Editing a minibinder against an HTH iclR-type domain-containing protein

An arginine, on a loop between two prolines and the start of a helix, marked the binding site on the target, an HTH iclR-type domain-containing protein. Every structure and outcome here was computed rather than measured.

Target sequence: MTACHRNTQLSVQIRQILETVPESALPMTYQQLAEALALEPPRTIQRVALTLEELMREDAEQGRPFIAALVVSRQGEGLPAMGFFDLAVELERFPSDPAQYAEAYLAEFRQAMAQRG

Starting binder: MIKLDESLLSPEILEKIKEVLAEMPYDGDRNRRFNEAYDRAKQFMKSAEELNKLDQVLFDYFMVNN

Folding the sequences together gives this model.
């Protein structure tokens, strides 16, 4: 029984996709990522978002840019969902003032893109 | 007022979803509320395609737009 495993099959698959798609396909939406993973109901988009949060904790622990920054909501003006910002603040990687989120996110996105290369 | 993405599901289905949201207690975190709304509303979906659209409607509502 592997009740607490940091490298879930889904988290490994998500990281592999985000590391290998062409730059022109990034950022991806949560729905596009769920479709690329061929996920079936229930809660496919939510499961992707929660797994991305697992990846954020791994990246923070290892001092890496958030690979989750490469995934955005389709209605958030090109930004990740609220859970991304809540967690980035909790991990002390983003400032707590929401007025600064877009600027912090853009910097993180550029770092995550550069890390791929 | 409850606002949902009208491009994803029919007006009739969206009205049923709004009724579910109005009846739910306004407590718990976003993920708990998402799960309860999904569990109550999935009965109105008739296909995997509609279940995916429900997922997107609720994700946008709870996780993106407040």

That arginine, the target's Arg43, met Phe34, Asn35, Tyr38 and Asp39 of the binder's second helix. The binder's third helix ran past the target's Pro41, Ile45 and Met82. Each candidate was made from, and compared with, the best binder so far, called the template.

1. The binder with tryptophan in place of Asn35 was predicted to bind far less avidly than the template. The asparagine had hydrogen-bonded to the target's Arg43 and Gln46. No reliable complex emerged, perhaps because the bulky ring could not fit that polar spot.

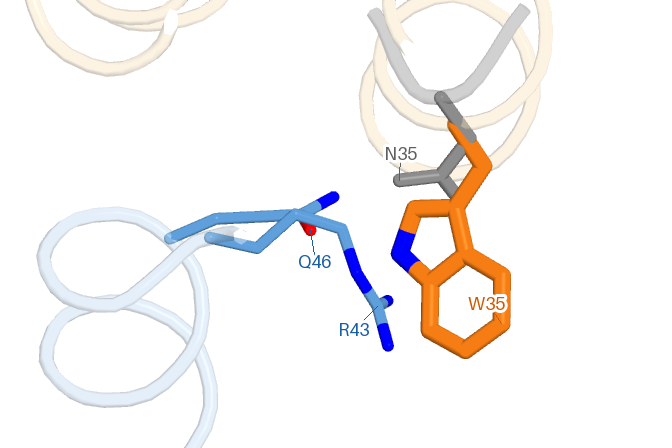
Tryptophan (orange) in place of Asn35 (gray), with the target's Arg43 and Gln46 in blue. These views use one predicted model apiece and draw its polar contacts as dashes; the text counts only contacts that most of the models share.

2. With serine in place of Asn31, tryptophan in place of both Asp55 and Gln56, and valine in place of Met63, the binder was expected to hold far less tightly. It could not be placed with confidence. Asp55 and Gln56 had both touched the target's Ile45, so crowding was plausible, though no edit could be blamed alone.

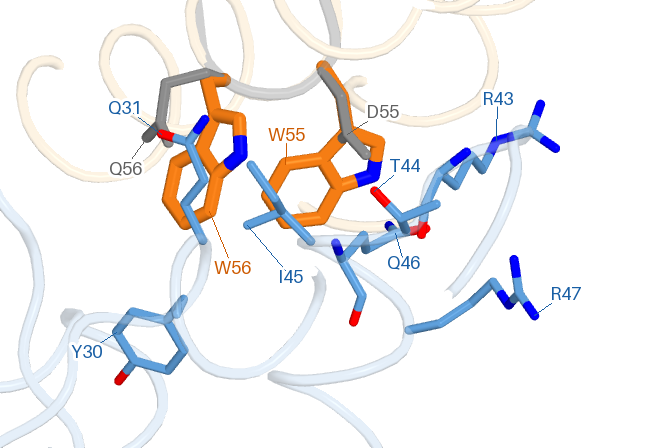
Tryptophans in place of Asp55 and Gln56, laid onto the template's pose near the target's Arg43, Thr44 and Ile45.

3. With glutamine in place of Asn66, predicted recognition of the target improved. This last residue, previously without a steady partner, grazed the target's Met82, and the binder's Asn52 gained a hydrogen bond to the target's Thr44. This candidate became the template.

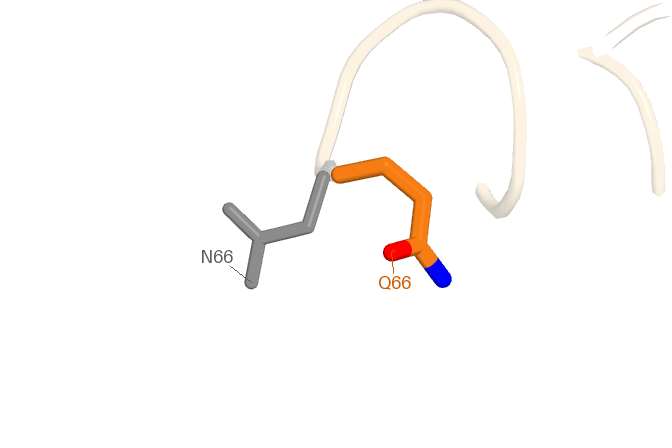
Glutamine in place of Asn66, with no target residue near enough to draw.

4. Taking on isoleucine in place of Met63 weakened modelled binding. This third-helix position lost its backbone hydrogen bond to the target's Met82 and only brushed that region. Isoleucine branches close to the backbone and may have shifted it in this template.

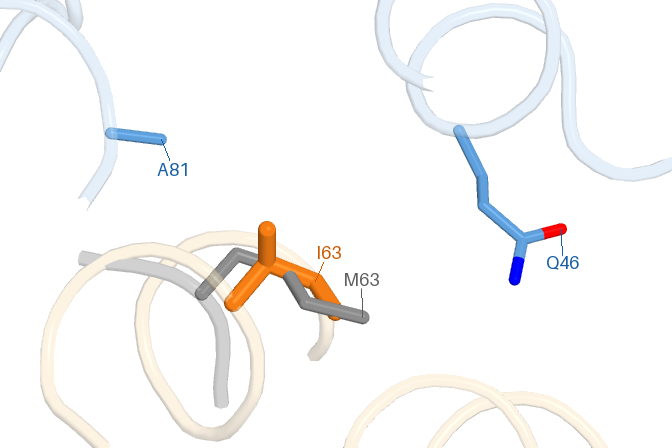
Isoleucine in place of Met63, with the target's Gln46 and Ala81.

5. With phenylalanine in place of Tyr38, binding was predicted to be poorer. The ring still lay against the target's Pro42 and Arg43, but the binder's Ala48 and Asn52 lost hold of the target's Pro41 and Thr44, respectively. The hydroxyl may have helped seat the binder.

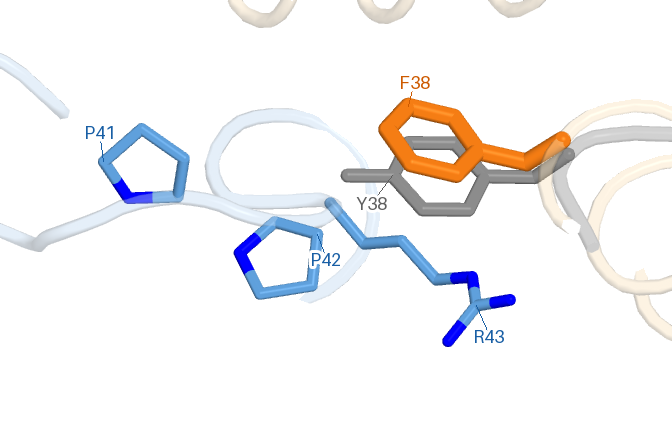
Phenylalanine in place of Tyr38, with the target's Pro41, Pro42 and Arg43.

6. Histidine in place of Asn31, aspartate in place of Glu49, isoleucine in place of Met63 and glutamine in place of Asn65 rendered the modelled binder stickier. His31 kept the hydrogen bond to the target's Gln46, added one to its Glu53 and rested against its Leu50. The binder's Ile63 and Val64 made backbone hydrogen bonds to the target's Gly83 and Met82. Binder position 49 stayed free, while position 65 lost its hydrogen bond to the target's Gln75. All four edits were carried forward, their separate effects unresolved.

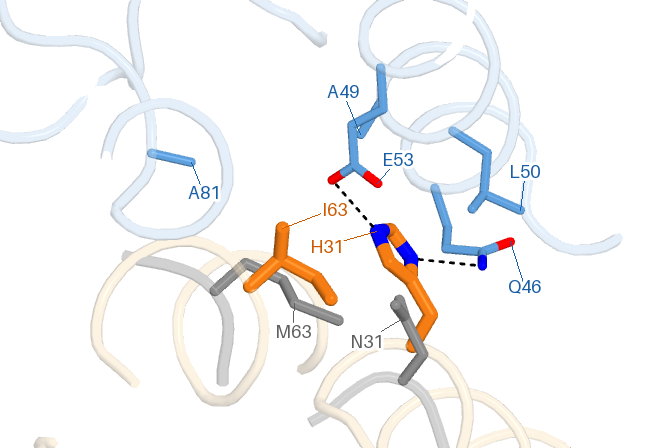
Histidine in place of Asn31 and isoleucine in place of Met63, with the target's Gln46, Leu50, Glu53 and Ala81.

7. The binder with alanine in place of Lys16 was expected to bind less avidly. Neither residue made steady contact from the first helix, so the effect was presumably indirect. The binder's Asp5 lost its salt bridge to the target's Arg74, and the binder's Lys42 neared the target's similarly charged Arg43.

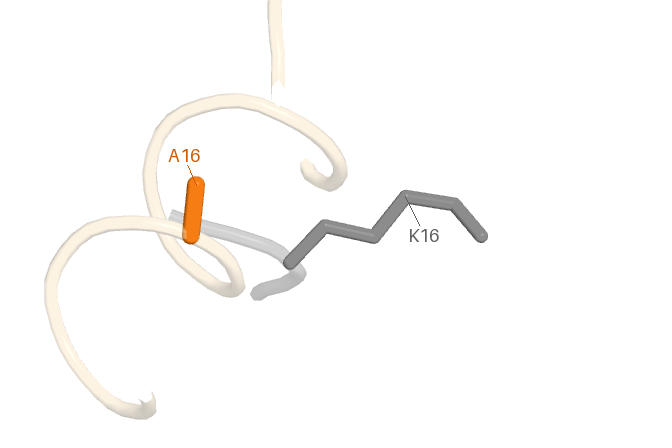
Alanine in place of Lys16, with the old binder laid onto the new pose and no target residue nearby.

8. With arginine in place of Ile2, the binder was predicted to hold more tightly, and the edit was kept. Neither residue engaged the target steadily. The binder's Arg30 shifted from the target's Gly83 to its Met82, which hardly explained the gain.

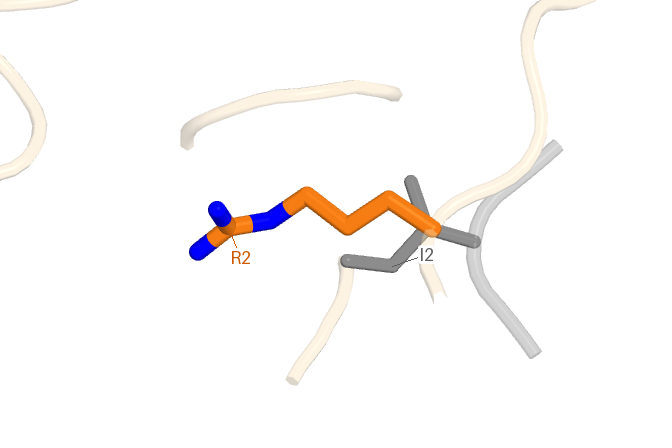
Arginine in place of Ile2, with no target residue nearby.

9. With alanine in place of Glu23 and aspartate in place of Arg33, computed recognition improved, and both edits entered the template. Neither position had a lasting target contact before or after. The binder's Asn35 gained a hydrogen bond to the target's Gln46, suggesting an indirect benefit.

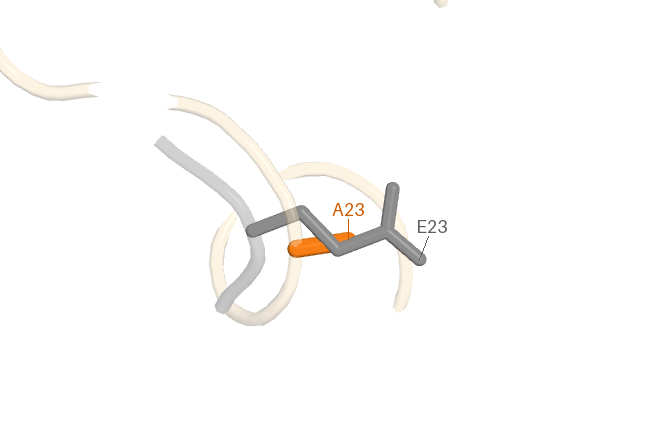
Alanine in place of Glu23, with no target residue nearby.

10. Taking on leucine in place of Ala48 and glutamate in place of Asp60 brought a large predicted loss of binding. Leucine still touched the target's Pro41, but the binder's Leu51 no longer did, and glutamate lost the hydrogen bond to the target's Gln75. Either longer side chain might have unseated the third helix.

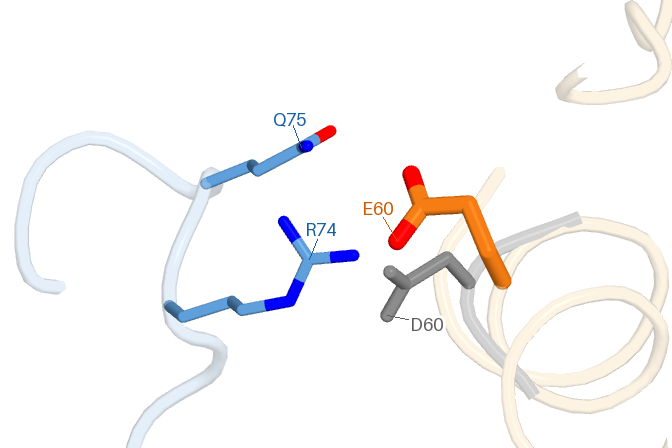
Glutamate in place of Asp60, with the target's Arg74 and Gln75.

11. With asparagine back in place of His31, binding was expected to be poorer. Asparagine reached the target's Gln46 but not its Leu50 or Glu53. This reversal isolated the histidine's value, which probably came from a ring able both to pack and to bridge polar partners.

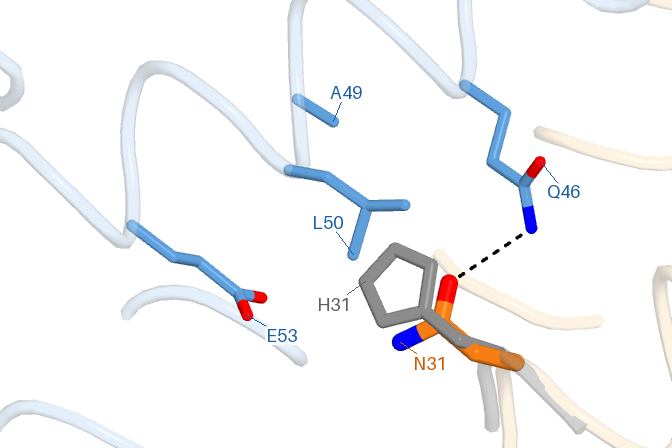
Asparagine in place of His31, with the target's Gln46, Leu50 and Glu53.

12. Phenylalanine in place of Tyr38, tried on the newer template, left the modelled binder less sticky. Packing against the target's Pro42 and Arg43 survived, but the hydrogen bond that tyrosine by now made to that arginine's backbone disappeared, again implicating the hydroxyl.

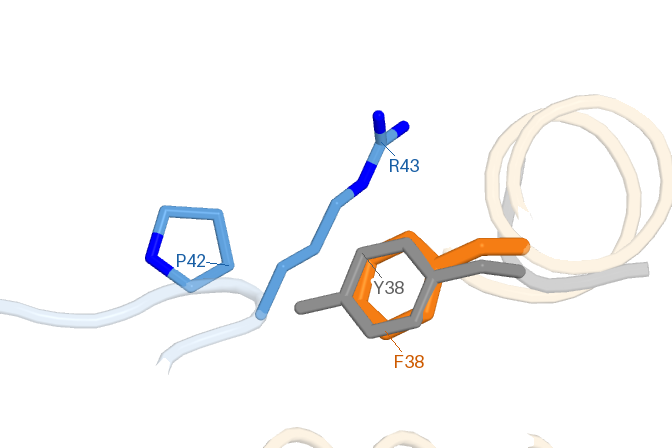
Phenylalanine in place of Tyr38, with the target's Pro42 and Arg43.

13. The binder with threonine in place of Asp55 was predicted to bind far less avidly. Aspartate had hydrogen-bonded to the target's Thr44 and to the backbone of its Thr44, Ile45 and Gln46, whereas threonine kept only the packing. The first turn of a helix exposes backbone NH groups that suit a carboxylate, and neutral threonine probably could not cap them.

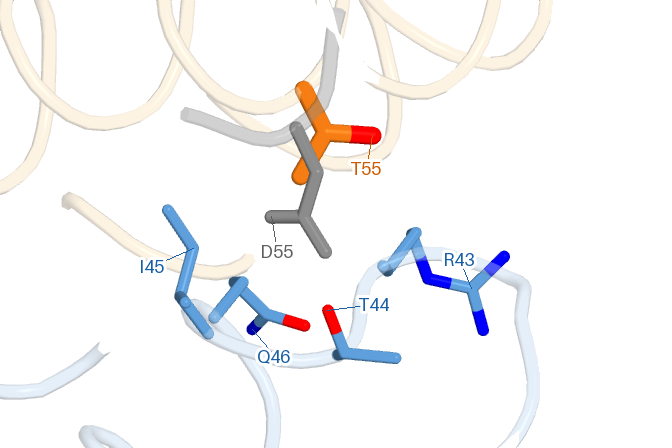
Threonine in place of Asp55, with the target's Arg43, Thr44, Ile45 and Gln46.

14. With tryptophan in place of Asn35, aspartate in place of Ala48, methionine in place of Asp55 and threonine in place of Asp60, the binder was expected to hold far less tightly. No trustworthy arrangement was found. The edits removed hydrogen-bonding partners of the target's Arg43 through Gln46 and its Gln75, and the tryptophan had already fared badly alone.

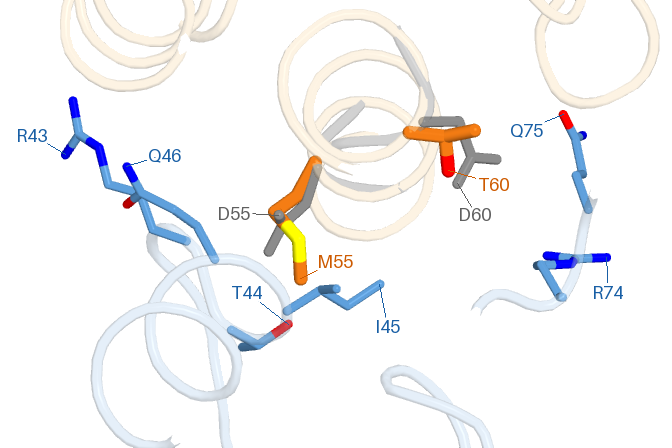
Methionine in place of Asp55 and threonine in place of Asp60, laid onto the template's pose near the target's Thr44, Ile45 and Gln75.

15. With tyrosine in place of Arg30 and serine in place of Asp60, predicted recognition was far poorer. The old residues had supplied a salt bridge to the target's Asp86 and a hydrogen bond to its Gln75. The new complex was too uncertain to show which edit mattered.

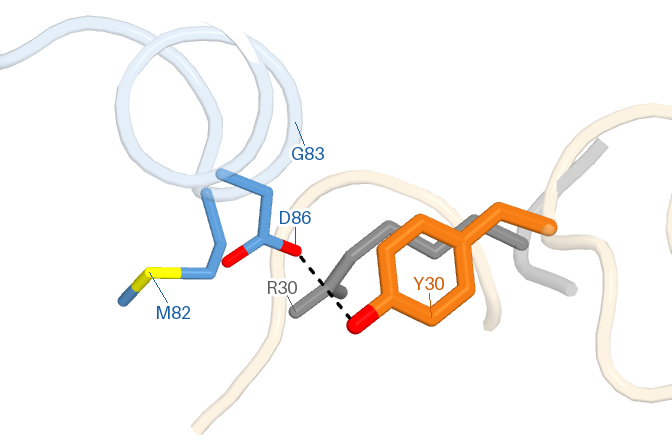
Tyrosine in place of Arg30, with the target's Met82, Gly83 and Asp86.

16. Taking on glutamine in place of His31 caused a large loss of computed binding. Glutamine retained contact with the target's Gln46 and Leu50 but, like asparagine, missed its Glu53. The binder's Asp60 also lost its hydrogen bond to the target's Gln75, possibly deepening the loss.

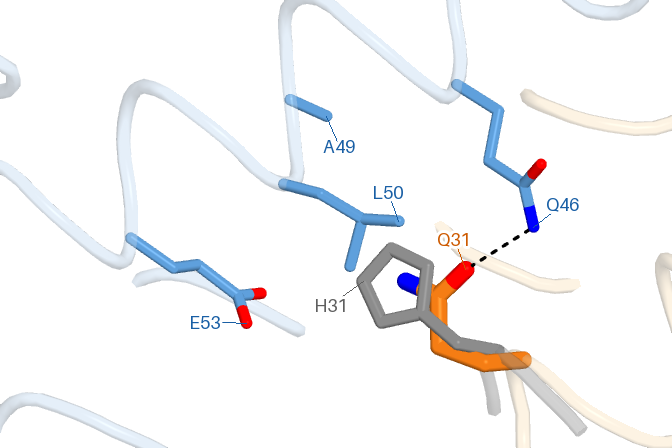
Glutamine in place of His31, with the target's Gln46, Leu50 and Glu53.

17. With histidine in place of Tyr38 and arginine in place of Ile63, binding was predicted to be far poorer. The old residues had hydrogen-bonded to the target's backbone at Arg43, Met82 and Gly83. Without a dependable model of the complex, the cause stayed unclear.

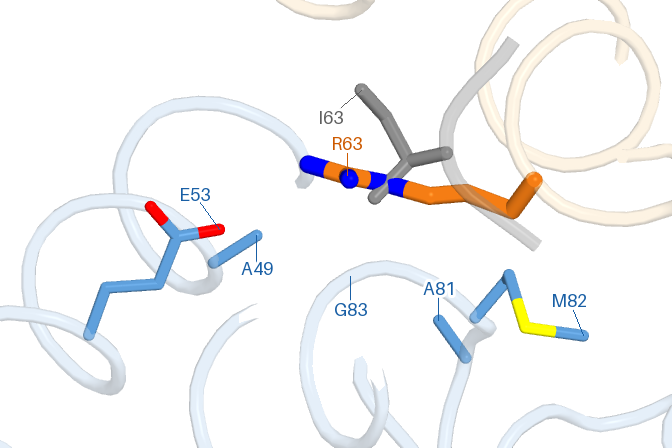
Arginine in place of Ile63, with the target's Ala81, Met82 and Gly83.

18. Tyrosine in place of Arg30, this time alone, rendered the modelled binder far less sticky. The salt bridge to the target's Asp86 became a hydrogen bond, and packing against its Met82 vanished. The position seemed to need arginine's charge and reach.

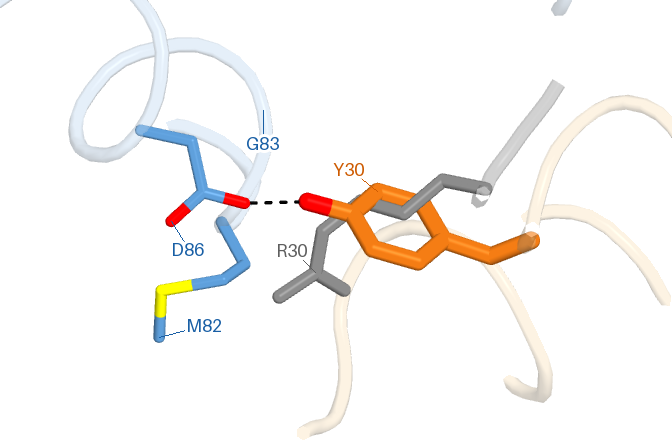
Tyrosine in place of Arg30, with the target's Met82, Gly83 and Asp86.

19. The binder with isoleucine in place of Val64 was expected to bind far less avidly. Isoleucine kept valine's contacts with the target's Ser73, Ala81 and Met82 and added its Tyr30. However, the binder's Asn35 and Tyr38 lost their hydrogen bonds to the target's Arg43, suggesting that the extra bulk tilted the binder.

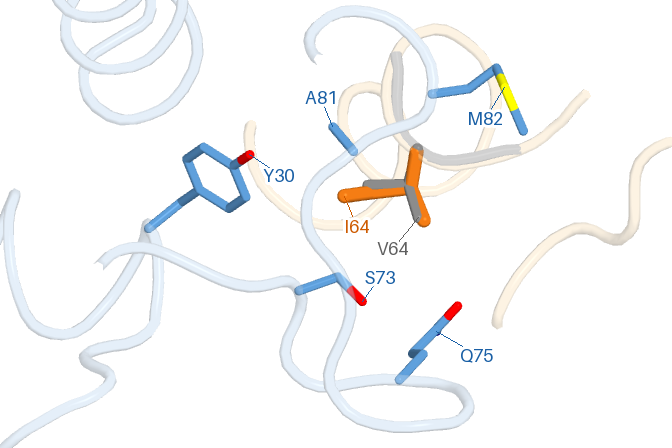
Isoleucine in place of Val64, with the target's Tyr30, Ser73, Ala81 and Met82.

The best design was candidate 9, predicted to bind far better than the start. It carried Arg2, Ala23, His31, Asp33, Asp49, Ile63, Gln65 and Gln66.

Final binder: MRKLDESLLSPEILEKIKEVLAAMPYDGDRHRDFNEAYDRAKQFMKSADELNKLDQVLFDYFIVQQ

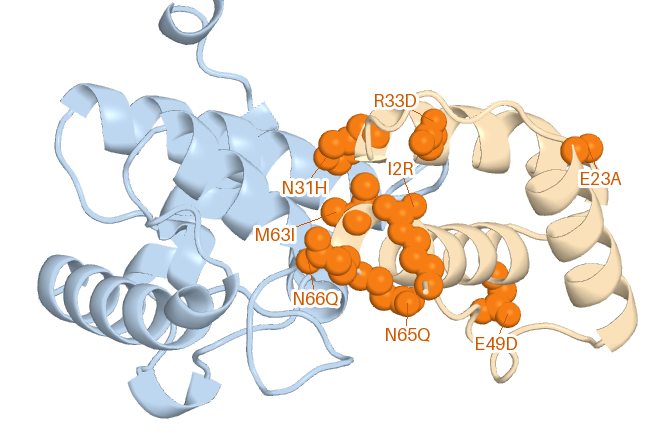
The final complex, with the target pale blue, the binder pale orange and changed side chains as orange spheres.

The predictions favored a binder that met the target's Arg43 through Gln46 with well-placed polar groups: aspartate at binder position 55, asparagine at 35 and tyrosine at 38. They also favored histidine at 31, reaching the target's Glu53, arginine at 30, pairing with its Asp86, and compact valine at 64. The binder's Phe34 and Phe59 supplied packing and its Asp39 a salt bridge, though none was varied. Its Ala48 and Asp60 were edited only alongside other residues, and Ile63 was accepted only in combination.

The predictions disfavored added bulk at binder positions 35 and 64, loss of charge at 30 or 55, and removal of the ring at 31 or the hydroxyl at 38. Edits away from the interface could tip predicted binding either way, and an extra contact was best avoided when it cost the hydrogen bonds to the target's Arg43.